# Tuning a nanobody against a Saprospiraceae PH domain-containing protein

The starting design was a 123-residue nanobody that rested all three of its CDR loops on a mostly helical surface of a PH domain-containing protein from a Saprospiraceae bacterium.

Target sequence: MGDNLFPEYSEQFLEDADHEKKWLAIIQQRVEELLEKDPGLLFSHLYRLDVEESILQSILKNVSANQLPTAISEEIWKRQKARIMSRKNNPQGWILDSDF

Starting nanobody: QVQLVESGGGLVQAGGSLRLSCAASGATSSLLLMTWFRQAPGKEREFVAAVFLGGGYTTYLPSVKGRFTISRDNAKNTVYLQMSSLKPEDTAVYYCGGMTLKPGTSGNNYNYWGQGTQVTVSS

Predicted structure:
Amino acid sequence: MGDNLFPEYSEQFLEDADHEKKWLAIIQQRVEELLEKDPGLLFSHLYRLDVEESILQSILKNVSANQLPTAISEEIWKRQKARIMSRKNNPQGWILDSDF
Amino acid sequence: QVQLVESGGGLVQAGGSLRLSCAASGATSSLLLMTWFRQAPGKEREFVAAVFLGGGYTTYLPSVKGRFTISRDNAKNTVYLQMSSLKPEDTAVYYCGGMTLKPGTSGNNYNYWGQGTQVTVSS
């Protein structure tokens, strides 16, 4: 699984609705666990994914407690998809930090 | 830039109750959640409970779930830990921590800490 807290989404499955659904379900369960047991680790990973603080603050303010894992998981998906799209638009890629 | 001050600790008999307070002041808009930790002498600091400052989501250490309740008063920038059915093993210094999105120099997201308040539960 590499050294990420969440499995990375493979671009070969970009238009595969069943794979996306399965991946999101795994992420939701993991987010629920981290919110309960280690929210610091969750937020450290969100920071490394470049989730903007204003977006996270909005989610935390506006989303009900029982929908919070889903909302965070969708944001993780958006960041993963943005990375895939960036690689397709720039095939050489850029090294952004030491863990990339 | 954020200061956290705990209060409400003291001596109480087993089965009793206490309410701890953690007042936050300064640039508090950067805080995502506030957390209670505890540390008994010679032991590692242990997570107790957290509350998210945006939506009020809460989490608890399993051994305190049902006995402790974390809550907040946004108007006062204060978080409370209501402790009931206290046991001698709850004896510790209780610390309030403030978490931000960006990690601090220590590499974790708990960038602000209070000085602690002692809770002692006698048998």

Residues are numbered sequentially along each chain, not by an antibody scheme. The binder's Leu32, Leu33, Phe52 and Met99 gathered around the target's Phe43. In CDR2, Tyr57 lay against the target's Leu35, Ala65 and Leu68, while CDR3 residues 101 to 103 covered the target's Tyr47.

All structures here were predicted, and every verdict on binding was computed from their interfaces, not measured. Each step made one substitution in the parent sequence, meaning the best design up to that point.

## Leu31Met

The binder's Leu31, in CDR1, had no consistent contact with the target. Methionine left the predicted binding essentially unchanged. It found no steady partner either, which probably explains the indifference, and leucine stayed.

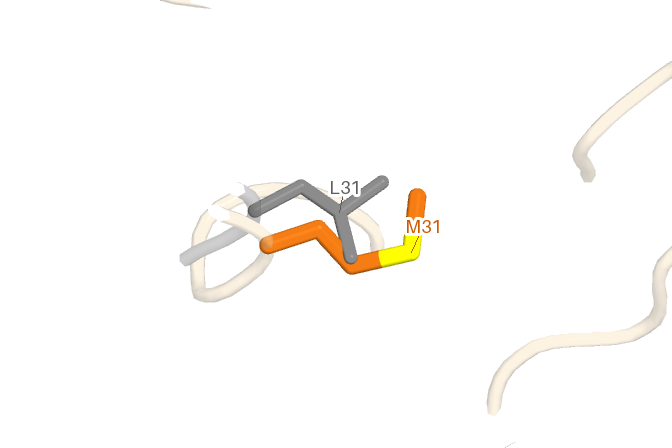
Leu31Met, with no target residue near enough to draw; close-ups show the old side chain in gray, the new in orange and target residues in blue. The close-ups each come from a single predicted structure, whose polar contacts are dashed; some don't hold up in repeat predictions, and the text doesn't count them.

## Tyr110Trp

In CDR3, Tyr110 only grazed the target's Pro39. Tryptophan underperformed in silico and was dropped. The variant could not be placed reliably on the target, a result that so light an original contact does not explain.

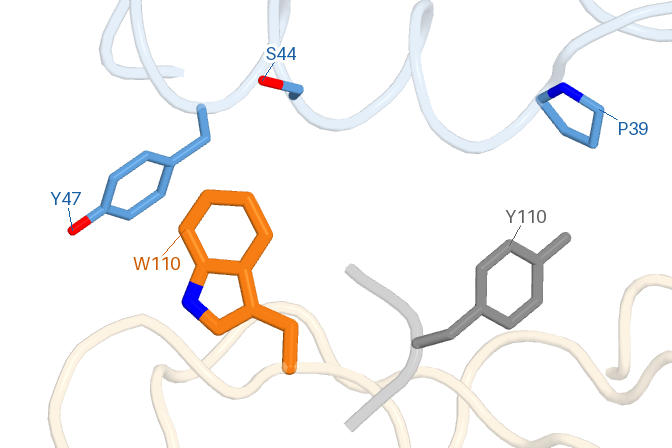
Tyr110Trp laid onto the parent's pose, with target Pro39, Ser44 and Tyr47.

## Pro103Arg

Pro103, also in CDR3, rested on the target's Tyr47. Arginine was predicted to strengthen binding greatly, and this variant became the parent sequence.

Arg103 kept the Tyr47 contact and added a salt bridge to the target's Asp50. Arginine likely suited the spot because its long stem can lie on an aromatic ring while its positive tip reaches an acid. Other contacts changed too. The binder's Leu32 met the target's Lys61, and framework residues Phe37 and Phe47 met the target's Asp38 and Glu36, while a backbone hydrogen bond from binder Gly55 to target Leu60 disappeared.

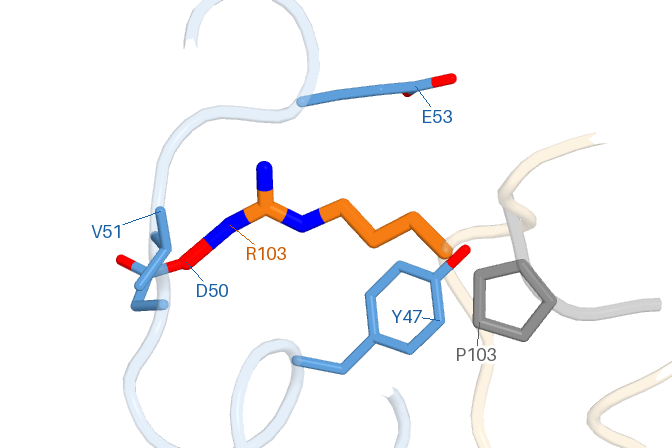
Pro103Arg, with the old binder laid onto the new pose beside target Tyr47, Asp50, Val51 and Glu53.

## Tyr57Ala

The binder's Tyr57 lay across a hydrophobic patch formed by the target's Leu35, Ala65, Leu68 and Pro69. The calculation strongly disfavored alanine. No dependable pose emerged, plausibly because a methyl group could not cover what the ring had.

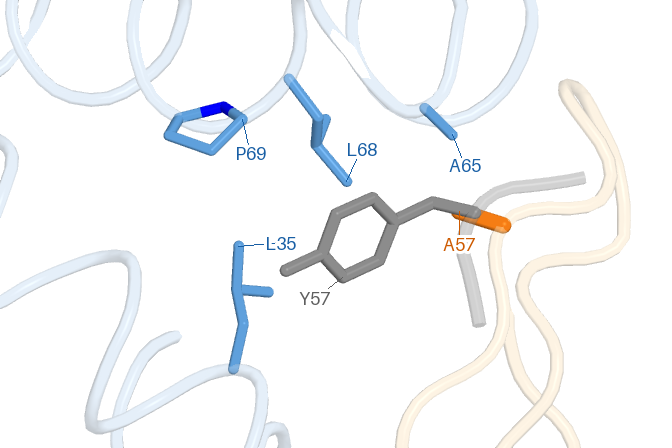
Tyr57Ala near target Leu35, Ala65, Leu68 and Pro69.

## Gly54Ser

Gly54, in CDR2, brushed the target's Leu60 and Lys61. With serine, the predicted effect was strongly negative.

Ser54 hydrogen-bonded to the target's Gln57 and leaned on Lys61, but the binder's Leu32 lost Lys61 and both framework phenylalanines left Asp38. The loop may have needed glycine's small size or backbone freedom more than a new hydrogen bond.

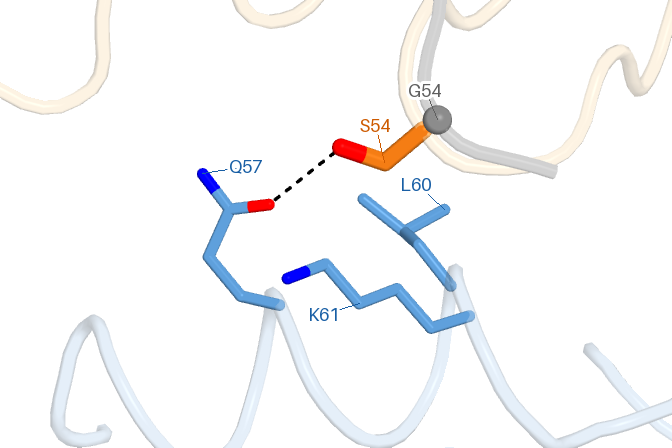
Gly54Ser, with the old binder laid onto the new pose beside target Gln57, Leu60 and Lys61.

## Tyr57Phe

This substitution removed only the hydroxyl from the tyrosine covering the target's Leu35, Ala65, Leu68 and Pro69. It was predicted to weaken binding sharply, and the complex had no trustworthy arrangement. A ring alone was apparently insufficient, although the parent's contacts showed no hydrogen bond that would explain the hydroxyl's importance.

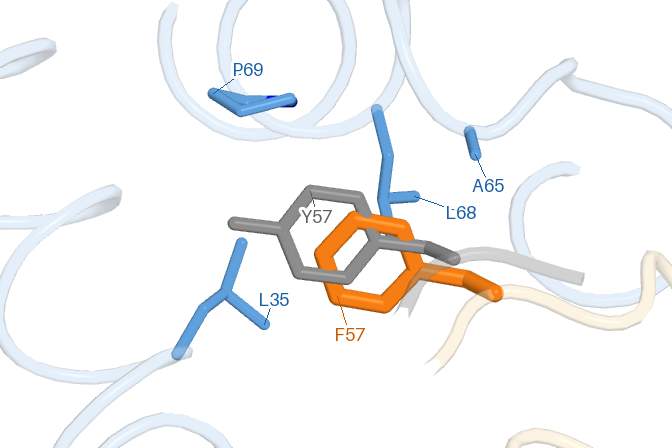
Tyr57Phe near target Leu35, Ala65, Leu68 and Pro69.

## Tyr57Ile

Next, a branched aliphatic side chain replaced Tyr57 on the same hydrophobic patch. Isoleucine underperformed by a wide margin in silico.

It still reached the target's Ala65 and Leu68, but no longer Leu35 or Pro69. Together with alanine and phenylalanine, this suggested that the site favored the whole tyrosine, both its length and its polar tip.

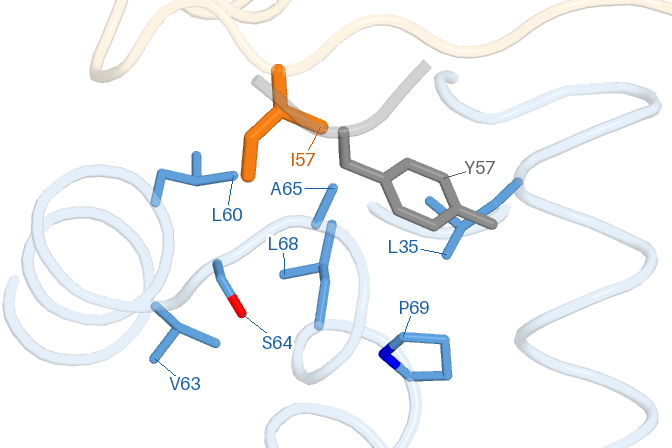
Tyr57Ile among target residues including Leu35, Ala65, Leu68 and Pro69.

## Gly55Trp

The binder's Gly55 made glancing contact with the target's Leu60, Lys61, Val63 and Ala65. Tryptophan was heavily disfavored by the calculation, and its binding mode remained uncertain. A large indole may simply not fit where the loop runs so near the target.

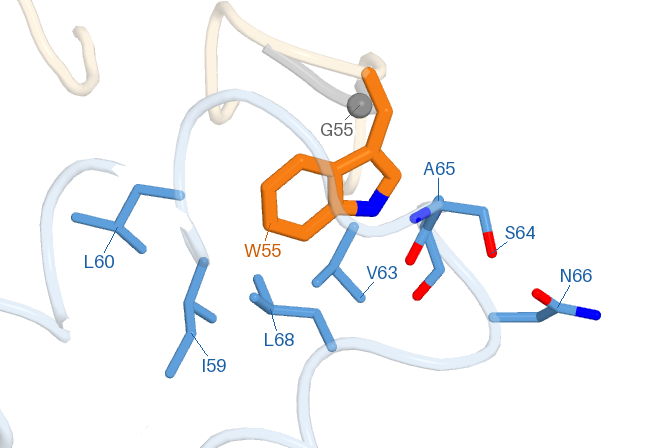
Gly55Trp laid onto the parent's pose, with target residues including Leu60, Val63 and Ala65.

## Leu101Phe

In CDR3, Leu101 nestled among the target's Phe43, Tyr47, Glu53, Leu56 and Gln57, and its backbone hydrogen-bonded to Tyr47. Phenylalanine was predicted to weaken binding substantially.

The ring retained Tyr47, Glu53 and Leu56 but gave up Phe43, Gln57 and the hydrogen bond. The binder's Leu32 also lost the target's Leu60 and Lys61. The pocket seemed to suit a branched side chain better than a larger, flat one.

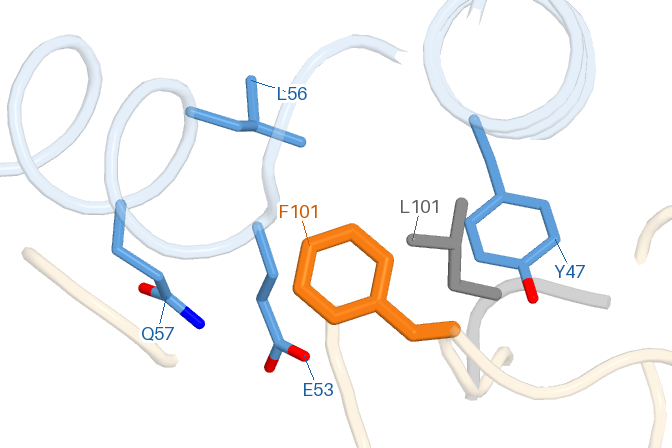
Leu101Phe, with the old binder laid onto the new pose beside target Tyr47, Glu53, Leu56 and Gln57.

## Asn109Lys

In the current parent, Asn109 of CDR3 hydrogen-bonded to the target's Ser44 and the backbone of Gly40. Lysine had a large negative predicted effect.

It exchanged those bonds for a salt bridge with the target's Asp38, from which the binder's Phe37 and Phe47 withdrew. The charge pair probably could not repay the loss of a short, well-placed amide and the nearby packing.

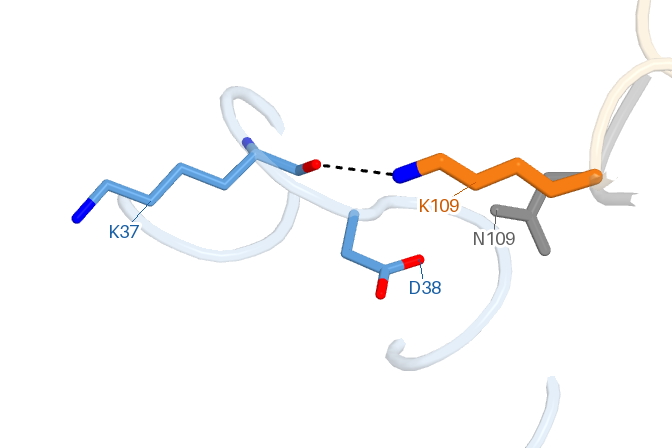
Asn109Lys, with the old binder laid onto the new pose beside target Lys37 and Asp38.

## Gly55Tyr

Tyrosine was then tried at Gly55, which lightly skimmed the target's Leu60, Lys61, Val63 and Ala65. The variant fell far below the parent in silico and yielded no convincing pose. As with tryptophan, crowding or the loss of glycine's flexibility was a plausible cause.

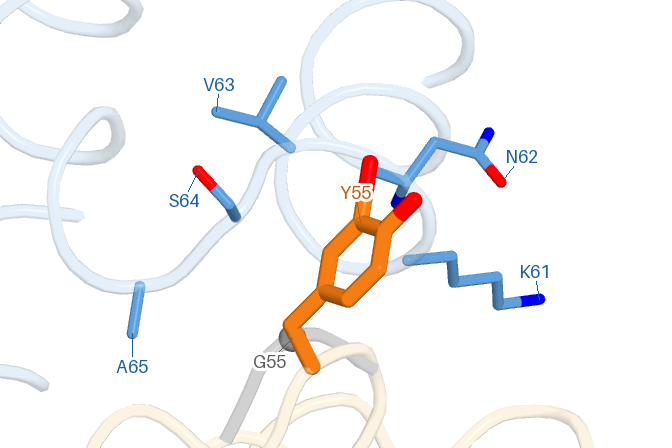
Gly55Tyr beside target residues Lys61 through Ala65.

## Tyr110Ile

With Arg103 present, the binder's Tyr110 lay against the target's Gly40 and hydrogen-bonded to its backbone and to Asp38. The calculation disfavored isoleucine.

Ile110 made only faint contact with Gly40, and neighboring Asn109 lost its bond to the target's Ser44. A shorter, nonpolar side chain presumably could not maintain this polar network.

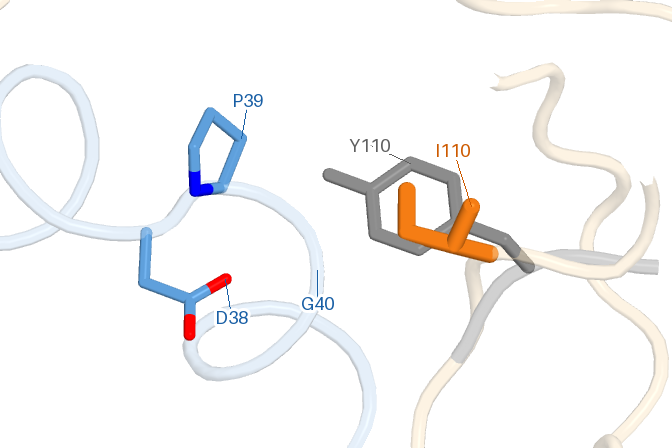
Tyr110Ile near target Asp38, Pro39 and Gly40.

## Tyr110Trp with Arg103 present

Tryptophan was retested in the newer parent, where Tyr110 bonded to the target's Asp38 and Gly40. This time the predicted effect was strongly negative, and again no pose was reliable. The bulkier indole probably could not reproduce tyrosine's hydrogen-bond geometry.

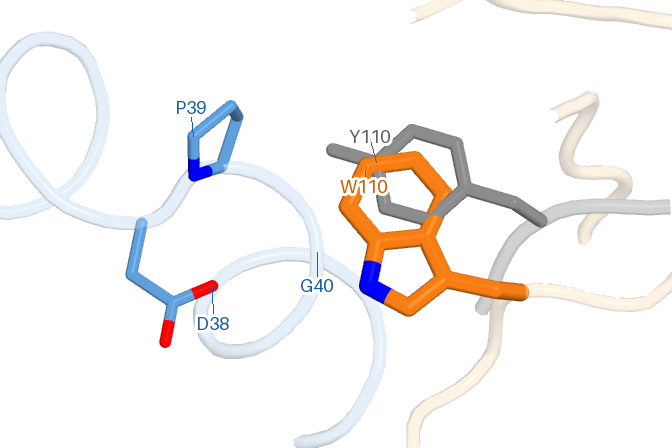
Tyr110Trp near target Asp38, Pro39 and Gly40.

## Met99Thr

The binder's Met99, in CDR3, pressed against the target's Phe43. Threonine was predicted to weaken binding severely, leaving the nanobody's placement unresolved. Short and polar, it was likely a poor replacement for a long, pliable side chain against an aromatic ring.

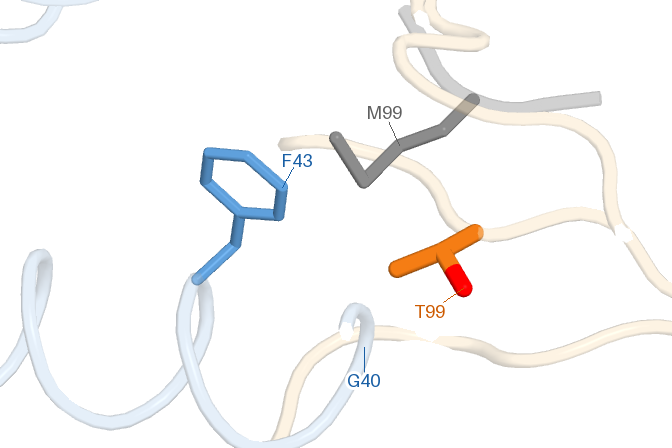
Met99Thr near target Gly40 and Phe43.

## Gly54Gln

Glutamine replaced Gly54 at its light contact with the target's Leu60 and Lys61. It greatly underperformed the parent in silico.

Gln54 settled against Leu60, but the same Leu32 and framework contacts vanished as with serine. Similar results from a short and a long side chain suggested that glycine itself mattered.

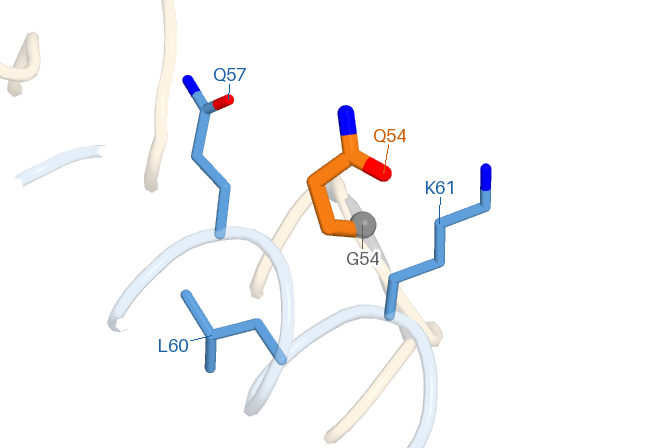
Gly54Gln, with the old binder laid onto the new pose beside target Gln57, Leu60 and Lys61.

## Gly56Ala

Gly56, in CDR2, just reached the target's Ala65. Alanine was favored by the calculation and carried forward.

Ala56 only grazed the target's Val63 and Ala65, but the pose shifted. The binder's Leu32 traded Lys61 for the hydrophobic Phe43 and Leu56, and Ser29 gained a backbone hydrogen bond to the target's Gln57. Some framework contacts were lost. The methyl group may have helped indirectly, by steadying or reseating the loop.

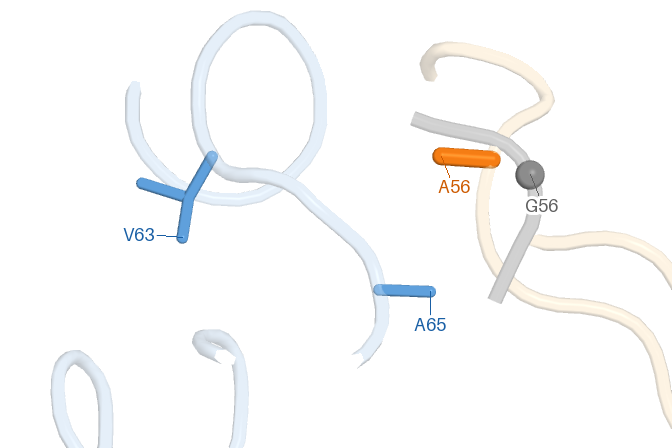
Gly56Ala near target Val63 and Ala65.

## The resulting design

The best design combined Pro103Arg and Gly56Ala. It far outperformed the starting nanobody in silico, with a moderately confident predicted interface.

Final nanobody: QVQLVESGGGLVQAGGSLRLSCAASGATSSLLLMTWFRQAPGKEREFVAAVFLGGAYTTYLPSVKGRFTISRDNAKNTVYLQMSSLKPEDTAVYYCGGMTLKRGTSGNNYNYWGQGTQVTVSS

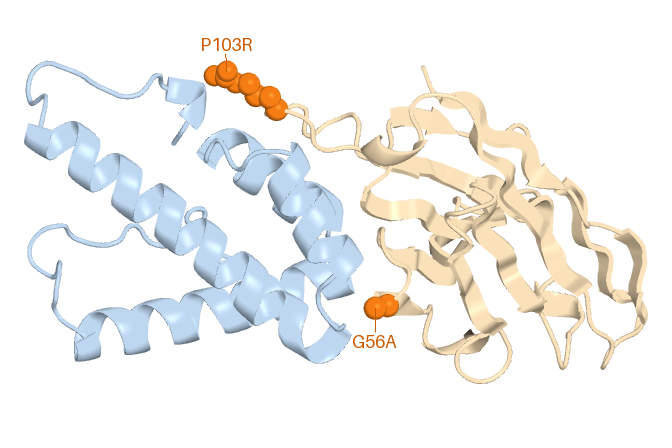
The final complex, with the target in pale blue, the binder in pale orange and the substituted side chains as orange spheres.

## What this target wants from a binder

The predictions favored a hydrophobic core around the target's Phe43 and Leu60, supplied by the binder's Leu32, Leu33, Phe52, Leu53, Met99 and Leu101. Position 99 did better with long, nonpolar methionine than with threonine, and position 101 with leucine than with phenylalanine. On the target's Leu35, Ala65 and Leu68 patch, nothing tried matched Tyr57.

At the edges, the calculations preferred polar Asn109 and Tyr110 near the target's Asp38, Gly40 and Ser44. They also favored arginine at 103, near the target's Tyr47 and Asp50, although its salt bridge was not among the final model's main contacts.

In CDR2, the predictions favored small residues, with glycine at 54 and 55 and alanine at 56. They argued against bulky rings at 55, and against adding a hydrogen bond or salt bridge at the expense of an existing fit.